Interviewer: The target is a DUF4426 domain-containing protein from Hahella.

Its sequence: MKLFTTFFRSTFYSALVLLALTLVGRPALAEQKQVFGDYEIHYIALPTTILDPEVATRYELPRSKSTGFVNISVLKKQEDGSMRAVSAFIRGKVNNPVQQSRSLDFRRINEGDALYQIAQFWYSQGEVLTFQLEIQADPNQGPFSLRFHQELFPQ

The starting minibinder: ELEEAFKEIKRKMSPPKLIRAFPIALFGGFFGKGRSRSRARVRRNLRINGNLNEEEAELVLKVYPNMSPEEFYKYFLRNQ

Predicted complex (target, then binder):
Amino acid sequence: MKLFTTFFRSTFYSALVLLALTLVGRPALAEQKQVFGDYEIHYIALPTTILDPEVATRYELPRSKSTGFVNISVLKKQEDGSMRAVSAFIRGKVNNPVQQSRSLDFRRINEGDALYQIAQFWYSQGEVLTFQLEIQADPNQGPFSLRFHQELFPQ
Amino acid sequence: ELEEAFKEIKRKMSPPKLIRAFPIALFGGFFGKGRSRSRARVRRNLRINGNLNEEEAELVLKVYPNMSPEEFYKYFLRNQ
């Protein structure tokens, strides 16, 4: 019984380590933000069905189950340690799983001190979308390359 | 009361999650002085499209209607 118990404990520890690695191995860049020097690029893609109707009208983002938008916020660290939203030139595309590509046309939305750059796109429910963006926020750096995956659930 | 909720949300949610939740609340009409008539829709979208767990979504729904975009920057971005 001792040999069997020892074998089970070793196998169990290996499984726990692998599970822990998968949890730690989640790319923080893909789920949270991506940092480039003094810049932080925050990103999320959302279905237009989340929009409040008055918001959809204000920002000219017609609601449908077949459209989404990507929201990019570019933040720059200031000398006092605070972060400030800054404008950038953003270009890029979104691909579906079979490599059909759609160009993204970004425009700016200001809400107080928040500055968002958004682009609308067509998608089919169930597609895992791949976003590939180039972000030029600094004349002396970049452009920054950002790639992430997102699946959208219209509600 | 609200100050304690601000401390709890900062303690329990990472900055990227807070920043990700902001556009969901904003575009859902549930941020700042916004209306709460969309509470169920925003909760569902925070869970599904924001990848927040149930506790995190409820914290957002408790805090964000009581703050402005300027307060968001003050509380969560100035000293990130």

Designer: All structures and binding outcomes here are computational estimates, and none has been measured.

Interviewer: The first step changes binder proline 69 to methionine in helix 5 and terminal glutamine 80 to methionine. The proline grazes target Glu111, the glutamine target Lys33, Glu40 and Met83. Does binding improve?

Designer: No, predicted binding declines, so the starting design remains the running best. Met69 rests against target Glu111, while Met80 only brushes target Met83. These contacts don't explain the decline.

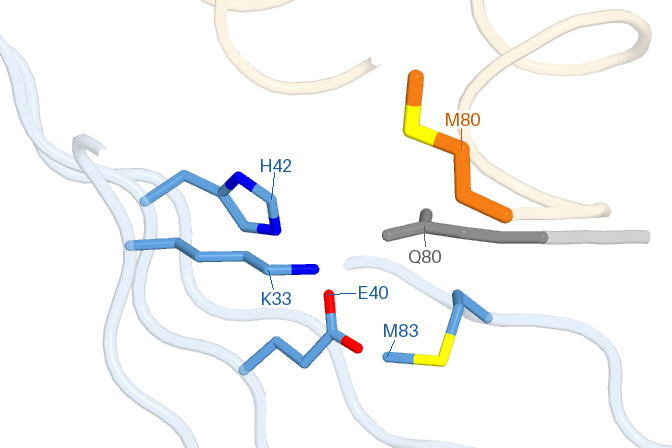
Glutamine 80 to methionine, with the old side chain gray, the new one orange, and target Lys33, Glu40 and Met83 blue. Dashes in these pictures mark polar contacts in a single prediction; the text counts only contacts that most of the models share.

Interviewer: Next come phenylalanine 27 to tyrosine in helix 2 and arginine 35 to asparagine in helix 3. Phe27 nestles among target Leu51, Tyr59, Phe69 and Ile109; Arg35 forms a salt bridge with target Glu54. Is this a better binder?

Designer: No, they're on par in the prediction, and neither replacement is kept. Tyr27 trades target Ile109 for a hydrogen bond to target Asn71 and preserves a backbone hydrogen bond with target Asp52. The salt bridge disappears, so it may be dispensable, or the changes may cancel.

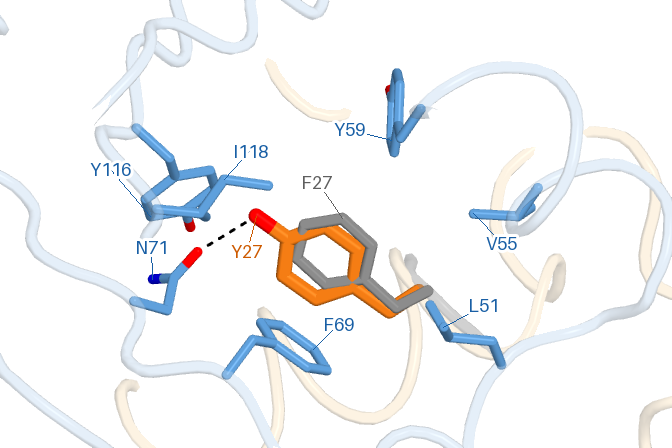
Phenylalanine 27 to tyrosine, with target Leu51, Tyr59, Phe69 and Asn71.

Interviewer: In helix 3, binder Asn49 touches target Pro47 and hydrogen-bonds to target Phe153's backbone; in helix 5, Leu77 meets target Leu75. True or false: asparagine 49 to aspartate with leucine 77 to lysine costs binding.

Designer: True, predicted binding falls sharply, and no reliable bound arrangement emerges. Aspartate cannot donate asparagine's hydrogen bond, and lysine brings charge to a hydrophobic contact, so either could be responsible.

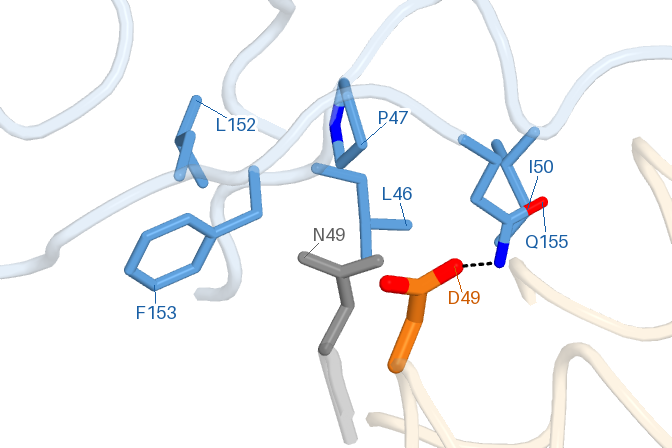
Asparagine 49 to aspartate, with target Pro47 and Phe153.

Interviewer: Take isoleucine 24 to phenylalanine and glycine 28 to aspartate in helix 2, plus arginine 35 to tyrosine. On the target, the isoleucine meets Leu46, the glycine skims Ile50 and Asp52, and the arginine pairs with Glu54. The consequence?

Designer: Decline, predicted to be large, with the binder's placement uncertain. Aspartate may repel target Asp52, and the bulkier ring may crowd target Leu46.

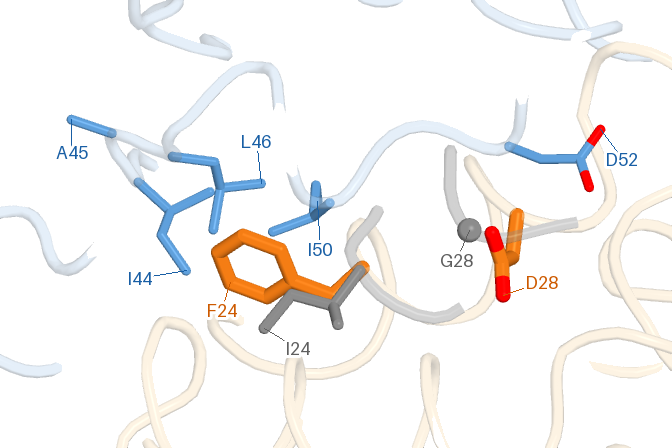
Isoleucine 24 to phenylalanine and glycine 28 to aspartate, overlaid on the earlier pose beside target Leu46, Ile50 and Asp52.

Interviewer: Now isoleucine 19 to serine and leucine 26 to glutamate in helix 2, with isoleucine 48 to serine in helix 3. Ile19 contacts target His42, Leu26 target Glu111 and Tyr116, and Ile48 target Phe153. Does binding improve?

Designer: No, modelled binding declines steeply, leaving no dependable complex. The replacements probably strip away hydrophobic packing, and glutamate may also repel target Glu111.

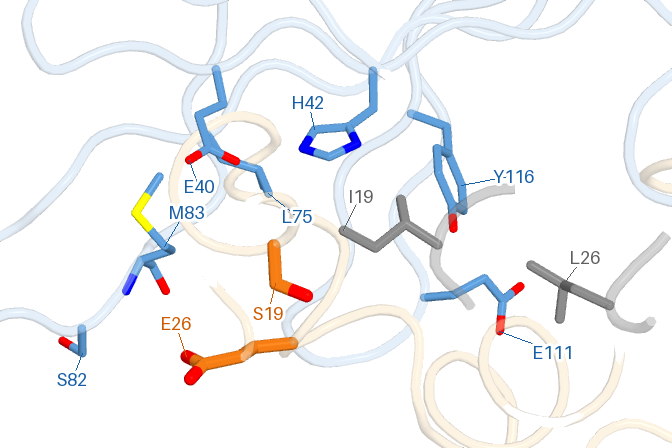
Isoleucine 19 to serine and leucine 26 to glutamate, overlaid on the earlier pose beside target His42, Glu111 and Tyr116.

Interviewer: Consider proline 15 to serine in helix 2 and isoleucine 48 to leucine. The proline has no lasting target contact, and the isoleucine leans on target Phe153. Is this a better binder?

Designer: Yes, it's predicted to be better, and it becomes the running best. Ser15 brushes target Lys33, Leu48 stays against target Phe153, and binder Asn45 gains packing with target Gln155. Leucine generally suits helices better than isoleucine, which may help, but the replacements' effects can't be separated.

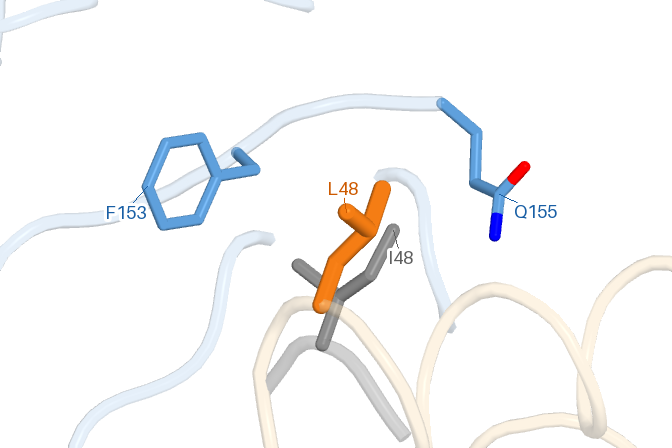
Isoleucine 48 to leucine, with target Phe153 and Gln155.

Interviewer: Binder Arg20 in helix 2 lies against target Ile44, and binder Glu70 in helix 5 against target Gly112. True or false: arginine 20 to phenylalanine with glutamate 70 to phenylalanine costs binding.

Designer: True, the computed loss is large, and the binder has no convincing placement. Rigid rings may not fit where flexible, charged chains do.

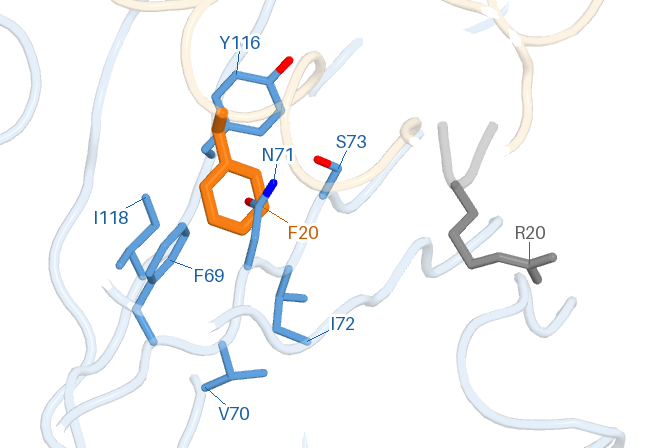
Arginine 20 to phenylalanine, overlaid on the earlier pose with target Phe69, Asn71 and Tyr116.

Interviewer: Within helix 3, take asparagine 45 to glutamine and leucine 48 to phenylalanine. Asn45 touches target Ile50 and hydrogen-bonds to target Gln155; Leu48 meets target Phe153. A verdict on the effect?

Designer: Decline, as modelled. Gln45 leaves target Gln155 and bonds to target Phe153's backbone, while Phe48 still contacts that phenylalanine. Both side chains grow, perhaps beyond what this patch comfortably accepts.

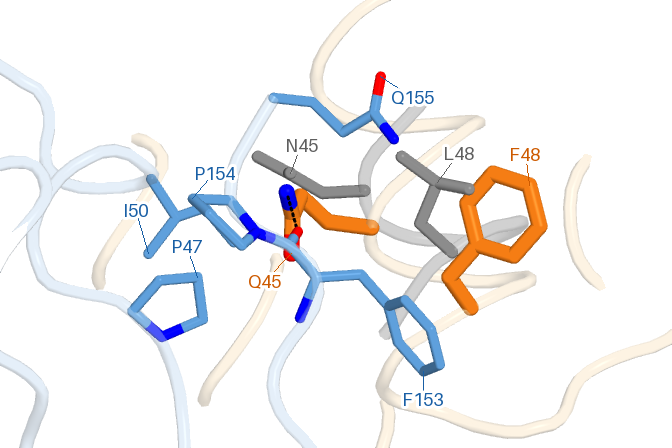
Asparagine 45 to glutamine and leucine 48 to phenylalanine, with target Ile50, Phe153 and Gln155.

Interviewer: This step combines isoleucine 19 to methionine, phenylalanine 30 to leucine and asparagine 45 to threonine. Ile19 touches target Lys33 and His42, Asn45 target Ile50 and Gln155, and the binder's loop residue Phe30 has no steady partner. Does binding improve?

Designer: No, expected binding drops heavily, with no trustworthy complex to inspect. Threonine might lose the bond to target Gln155 or strain the helix, but no single replacement can be blamed.

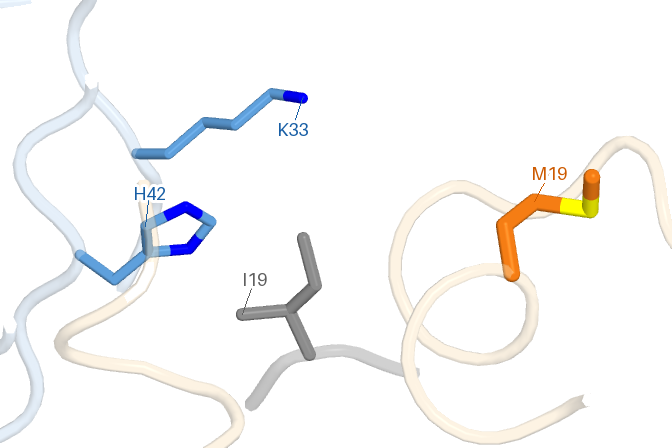
Isoleucine 19 to methionine, overlaid on the earlier pose beside target Lys33 and His42.

Interviewer: What about glycine 28 to asparagine and leucine 77 to phenylalanine? The glycine grazes target Ile50 and Asp52, and the leucine sits against target Leu75. Is that a better binder?

Designer: No, it's predicted to be far poorer, and its position on the target is unresolved. Added bulk at either site could keep the surfaces apart.

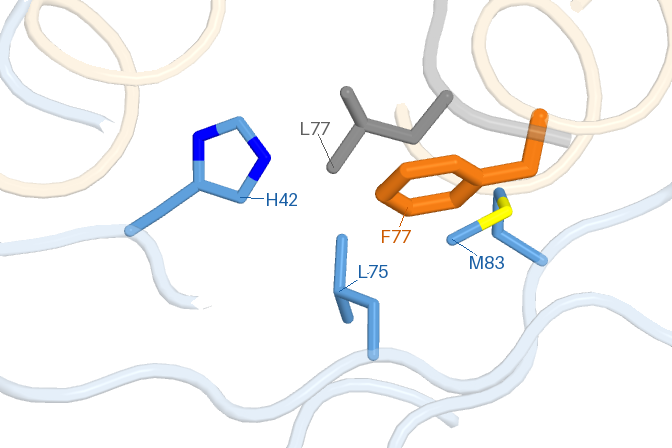
Leucine 77 to phenylalanine, with target His42, Leu75 and Met83.

Interviewer: In the running best, neither Phe31, in a loop, nor Pro69 contacts the target consistently. True or false: phenylalanine 31 to tyrosine with proline 69 to tyrosine costs binding.

Designer: False; predicted binding is retained, though the pair isn't carried forward. Tyr69 reaches target Ala114, and Tyr31 finds no steady partner. Both positions seem peripheral.

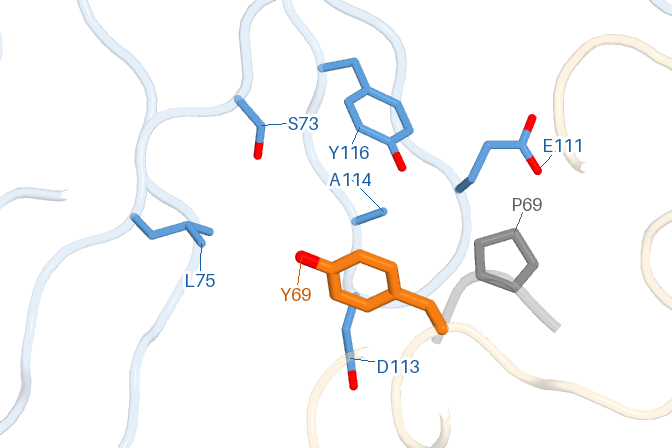
Proline 69 to tyrosine, with target Glu111, Asp113 and Ala114.

Interviewer: Next are arginine 20 to methionine and, in helix 5, tyrosine 73 to phenylalanine. The arginine contacts target Ile44, the tyrosine target Leu75 and Ala114. In a word?

Designer: Decline, by prediction. Met20 touches target Gln32 and Ile44, Phe73 touches target Ala85 and Ala114, and binder Leu48 loses target Phe153. Removing the polar groups may shift the binder unfavorably despite the new packing.

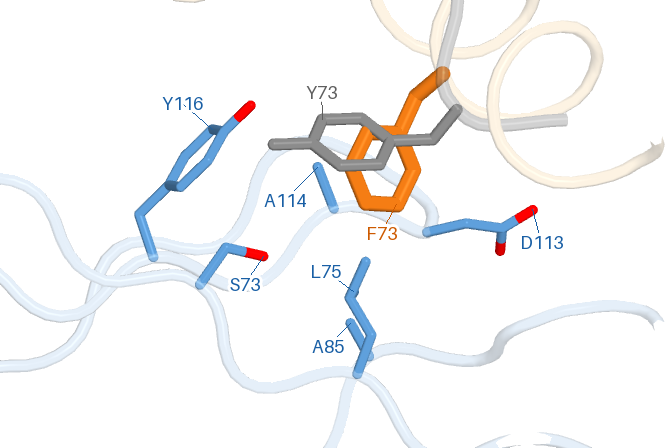
Tyrosine 73 to phenylalanine, with target Leu75, Ala85 and Ala114.

Interviewer: Now glycine 28 to serine and, in helix 3, arginine 41 to lysine. Gly28 skims target Ile50 and Asp52; Arg41 hydrogen-bonds with target Thr49 and Gln155, near the like-charged target Arg63. Does binding improve?

Designer: No, computed binding is on a par, so the running best stands. Ser28 bonds to target Ile50's backbone. Lys41 keeps the bond to target Thr49 and stays near target Arg63, but loses target Gln155. A small residue at 28 and a conserved charge at 41 appear tolerable.

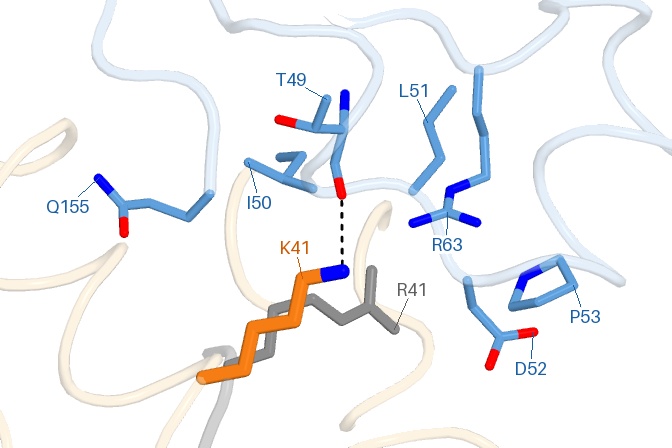
Arginine 41 to lysine, with target Thr49, Arg63 and Gln155.

Interviewer: Consider serine 15 to tryptophan and leucine 26 to tyrosine. The serine brushes target Lys33, and the leucine rests on target Tyr116. Is this version the better binder?

Designer: No, it's modelled as poorer. Trp15 hydrogen-bonds to target Glu40 and touches target Met83; Tyr26 leaves target Tyr116 to bond with target Tyr59 and Glu111. Those bonds may not repay the cost of accommodating large rings and removing water from polar groups.

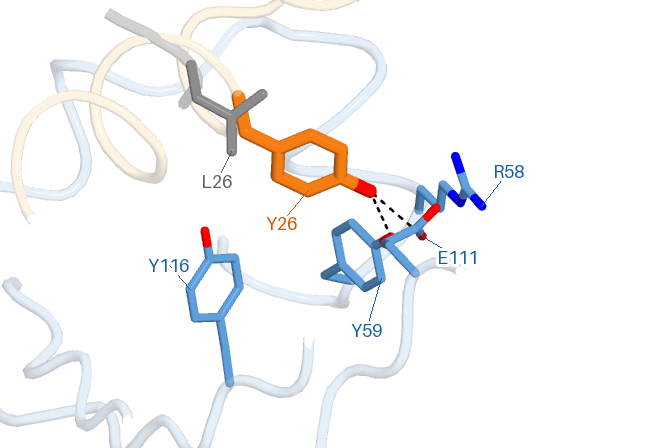
Leucine 26 to tyrosine, with target Tyr59, Glu111 and Tyr116.

Interviewer: Binder Arg41 bonds to target Thr49, binder Asn45 touches target Ile50, and both bond with target Gln155. True or false: arginine 41 to serine with asparagine 45 to arginine costs binding.

Designer: True, much of the predicted binding is lost, and no clear docking remains. Serine may be too short to reach the target's backbone, and arginine too long for position 45.

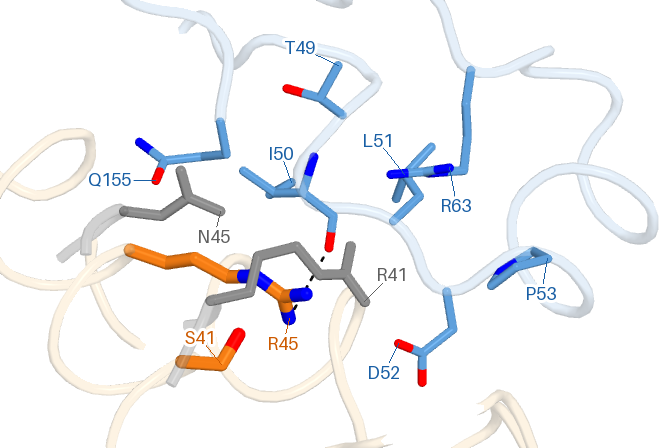
Arginine 41 to serine and asparagine 45 to arginine, with target Thr49, Ile50 and Gln155.

Interviewer: Take asparagine 45 to aspartate and asparagine 49 to tyrosine. The former contacts target Ile50 and Gln155, the latter target Pro47 and Phe153. Your verdict?

Designer: Decline is the prediction. Tyr49 keeps the bond to target Phe153's backbone and adds packing against target Leu46 and Leu152. Asp45 loses the bond to target Gln155, which, along with its new charge, may outweigh that packing.

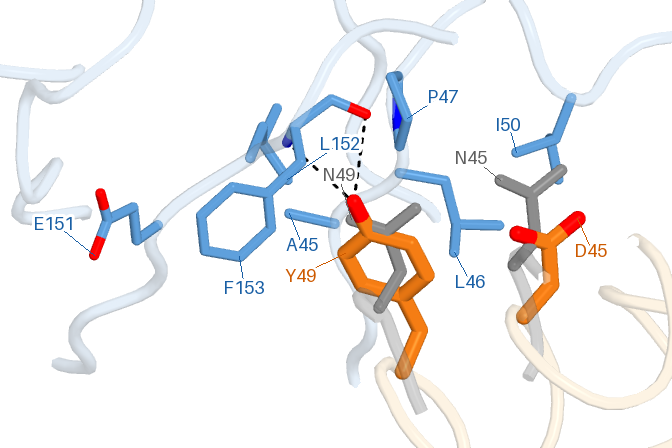
Asparagine 45 to aspartate and asparagine 49 to tyrosine, with target Leu46, Pro47, Ile50 and Phe153.

Interviewer: In helix 2, we have isoleucine 19 to methionine and proline 23 to valine. Ile19 meets target Lys33 and His42, and Pro23 meets target Ile44. Does binding improve?

Designer: Yes, predicted binding improves greatly, and both replacements enter the running best. Met19 stays on target His42, while Val23 contacts target Ile44 and Asn71. Replacing proline restores a backbone hydrogen-bond donor and may steady the helix. Methionine 19 also appears in an earlier losing combination, but neither replacement is tested alone.

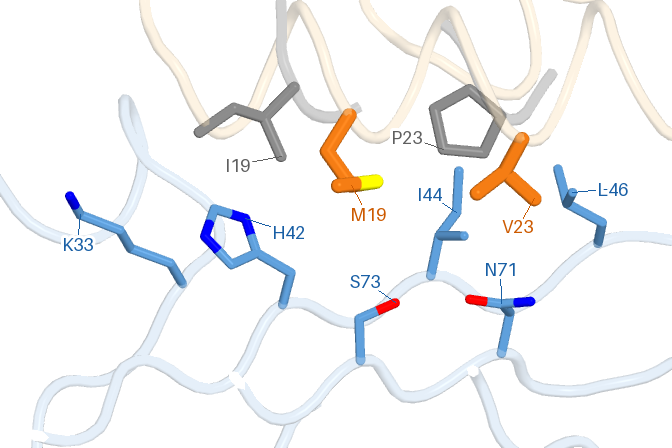
Isoleucine 19 to methionine and proline 23 to valine, with target His42, Ile44 and Asn71.

Interviewer: Now proline 16 to alanine in helix 2, leucine 26 to lysine and glutamine 80 to asparagine. On the target, the proline touches Glu31, Gln32 and Lys33, the leucine Tyr116, and the glutamine Met83. Is this a better binder?

Designer: Yes, it's expected to bind better, and all three are kept. Lys26 forms a salt bridge with target Glu111 and a hydrogen bond with target Tyr59, despite the like-charged target Arg58 nearby. Ala16 retains target Glu31, and Asn80 grazes target Gly81 and Met83. Elsewhere, binder Ser15 bonds to target Lys33 and binder Arg37 pairs with target Asp52. Charge matching plausibly helps, since glutamate and tyrosine at 26 appear in losing variants, though lysine's share isn't isolated.

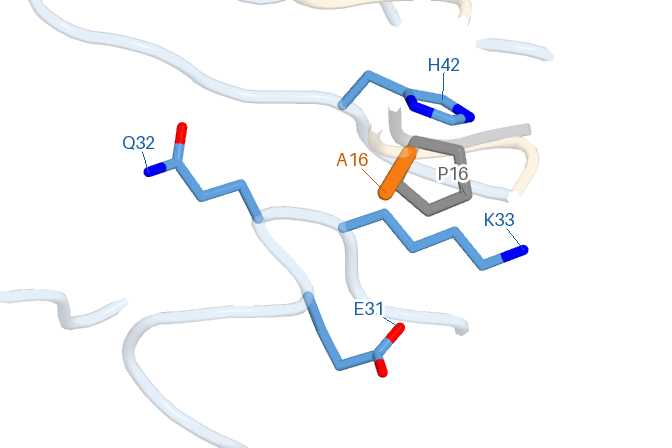
Proline 16 to alanine, with target Glu31, Gln32 and Lys33.

Interviewer: Which design is best overall?

Designer: That one, carrying Ser15, Ala16, Met19, Val23, Lys26, Leu48 and Asn80. It is predicted to bind far better than the start, with a confidently modelled interface.

Its sequence: ELEEAFKEIKRKMSSAKLMRAFVIAKFGGFFGKGRSRSRARVRRNLRLNGNLNEEEAELVLKVYPNMSPEEFYKYFLRNN

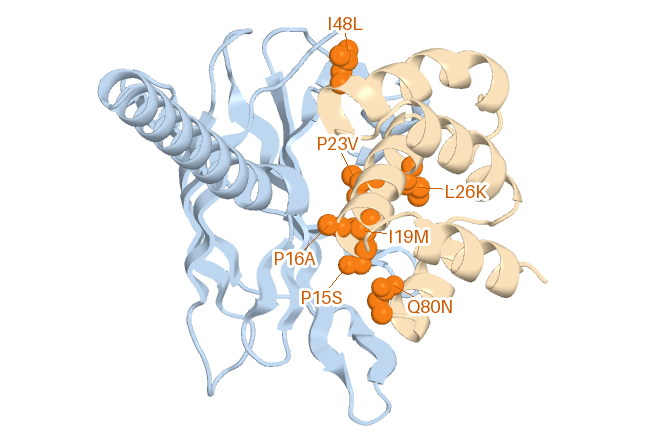
The final complex, with the target pale blue, the binder pale orange and side chains that differ from the start as orange spheres.

Interviewer: What does this target want from a binder?

Designer: The predictions favor a hydrophobic face on helix 2: Met19, Phe22, Val23 and Ile24 cover target His42, Tyr116, Ile44 and Leu46, while an aromatic ring at 27 sits among target Leu51, Tyr59 and Phe69. They also favor replacing that helix's prolines, keeping Arg20, and placing positive charges opposite target Glu111 and Asp52, from binder positions 26, 37 and 41.

On helix 3, they favor asparagines at 45 and 49, beside target Ile50 and Pro47, and leucine at 48 against target Phe153. On helix 5, they favor keeping Tyr73 on target Ala114 and Leu77 on target Leu75.

Because the replacements come in groups, the warnings are inferences too: avoid acids facing target Asp52 or Glu111, anything larger than serine at 28, and polar substitutes for the packing residues at 19, 48 and 77.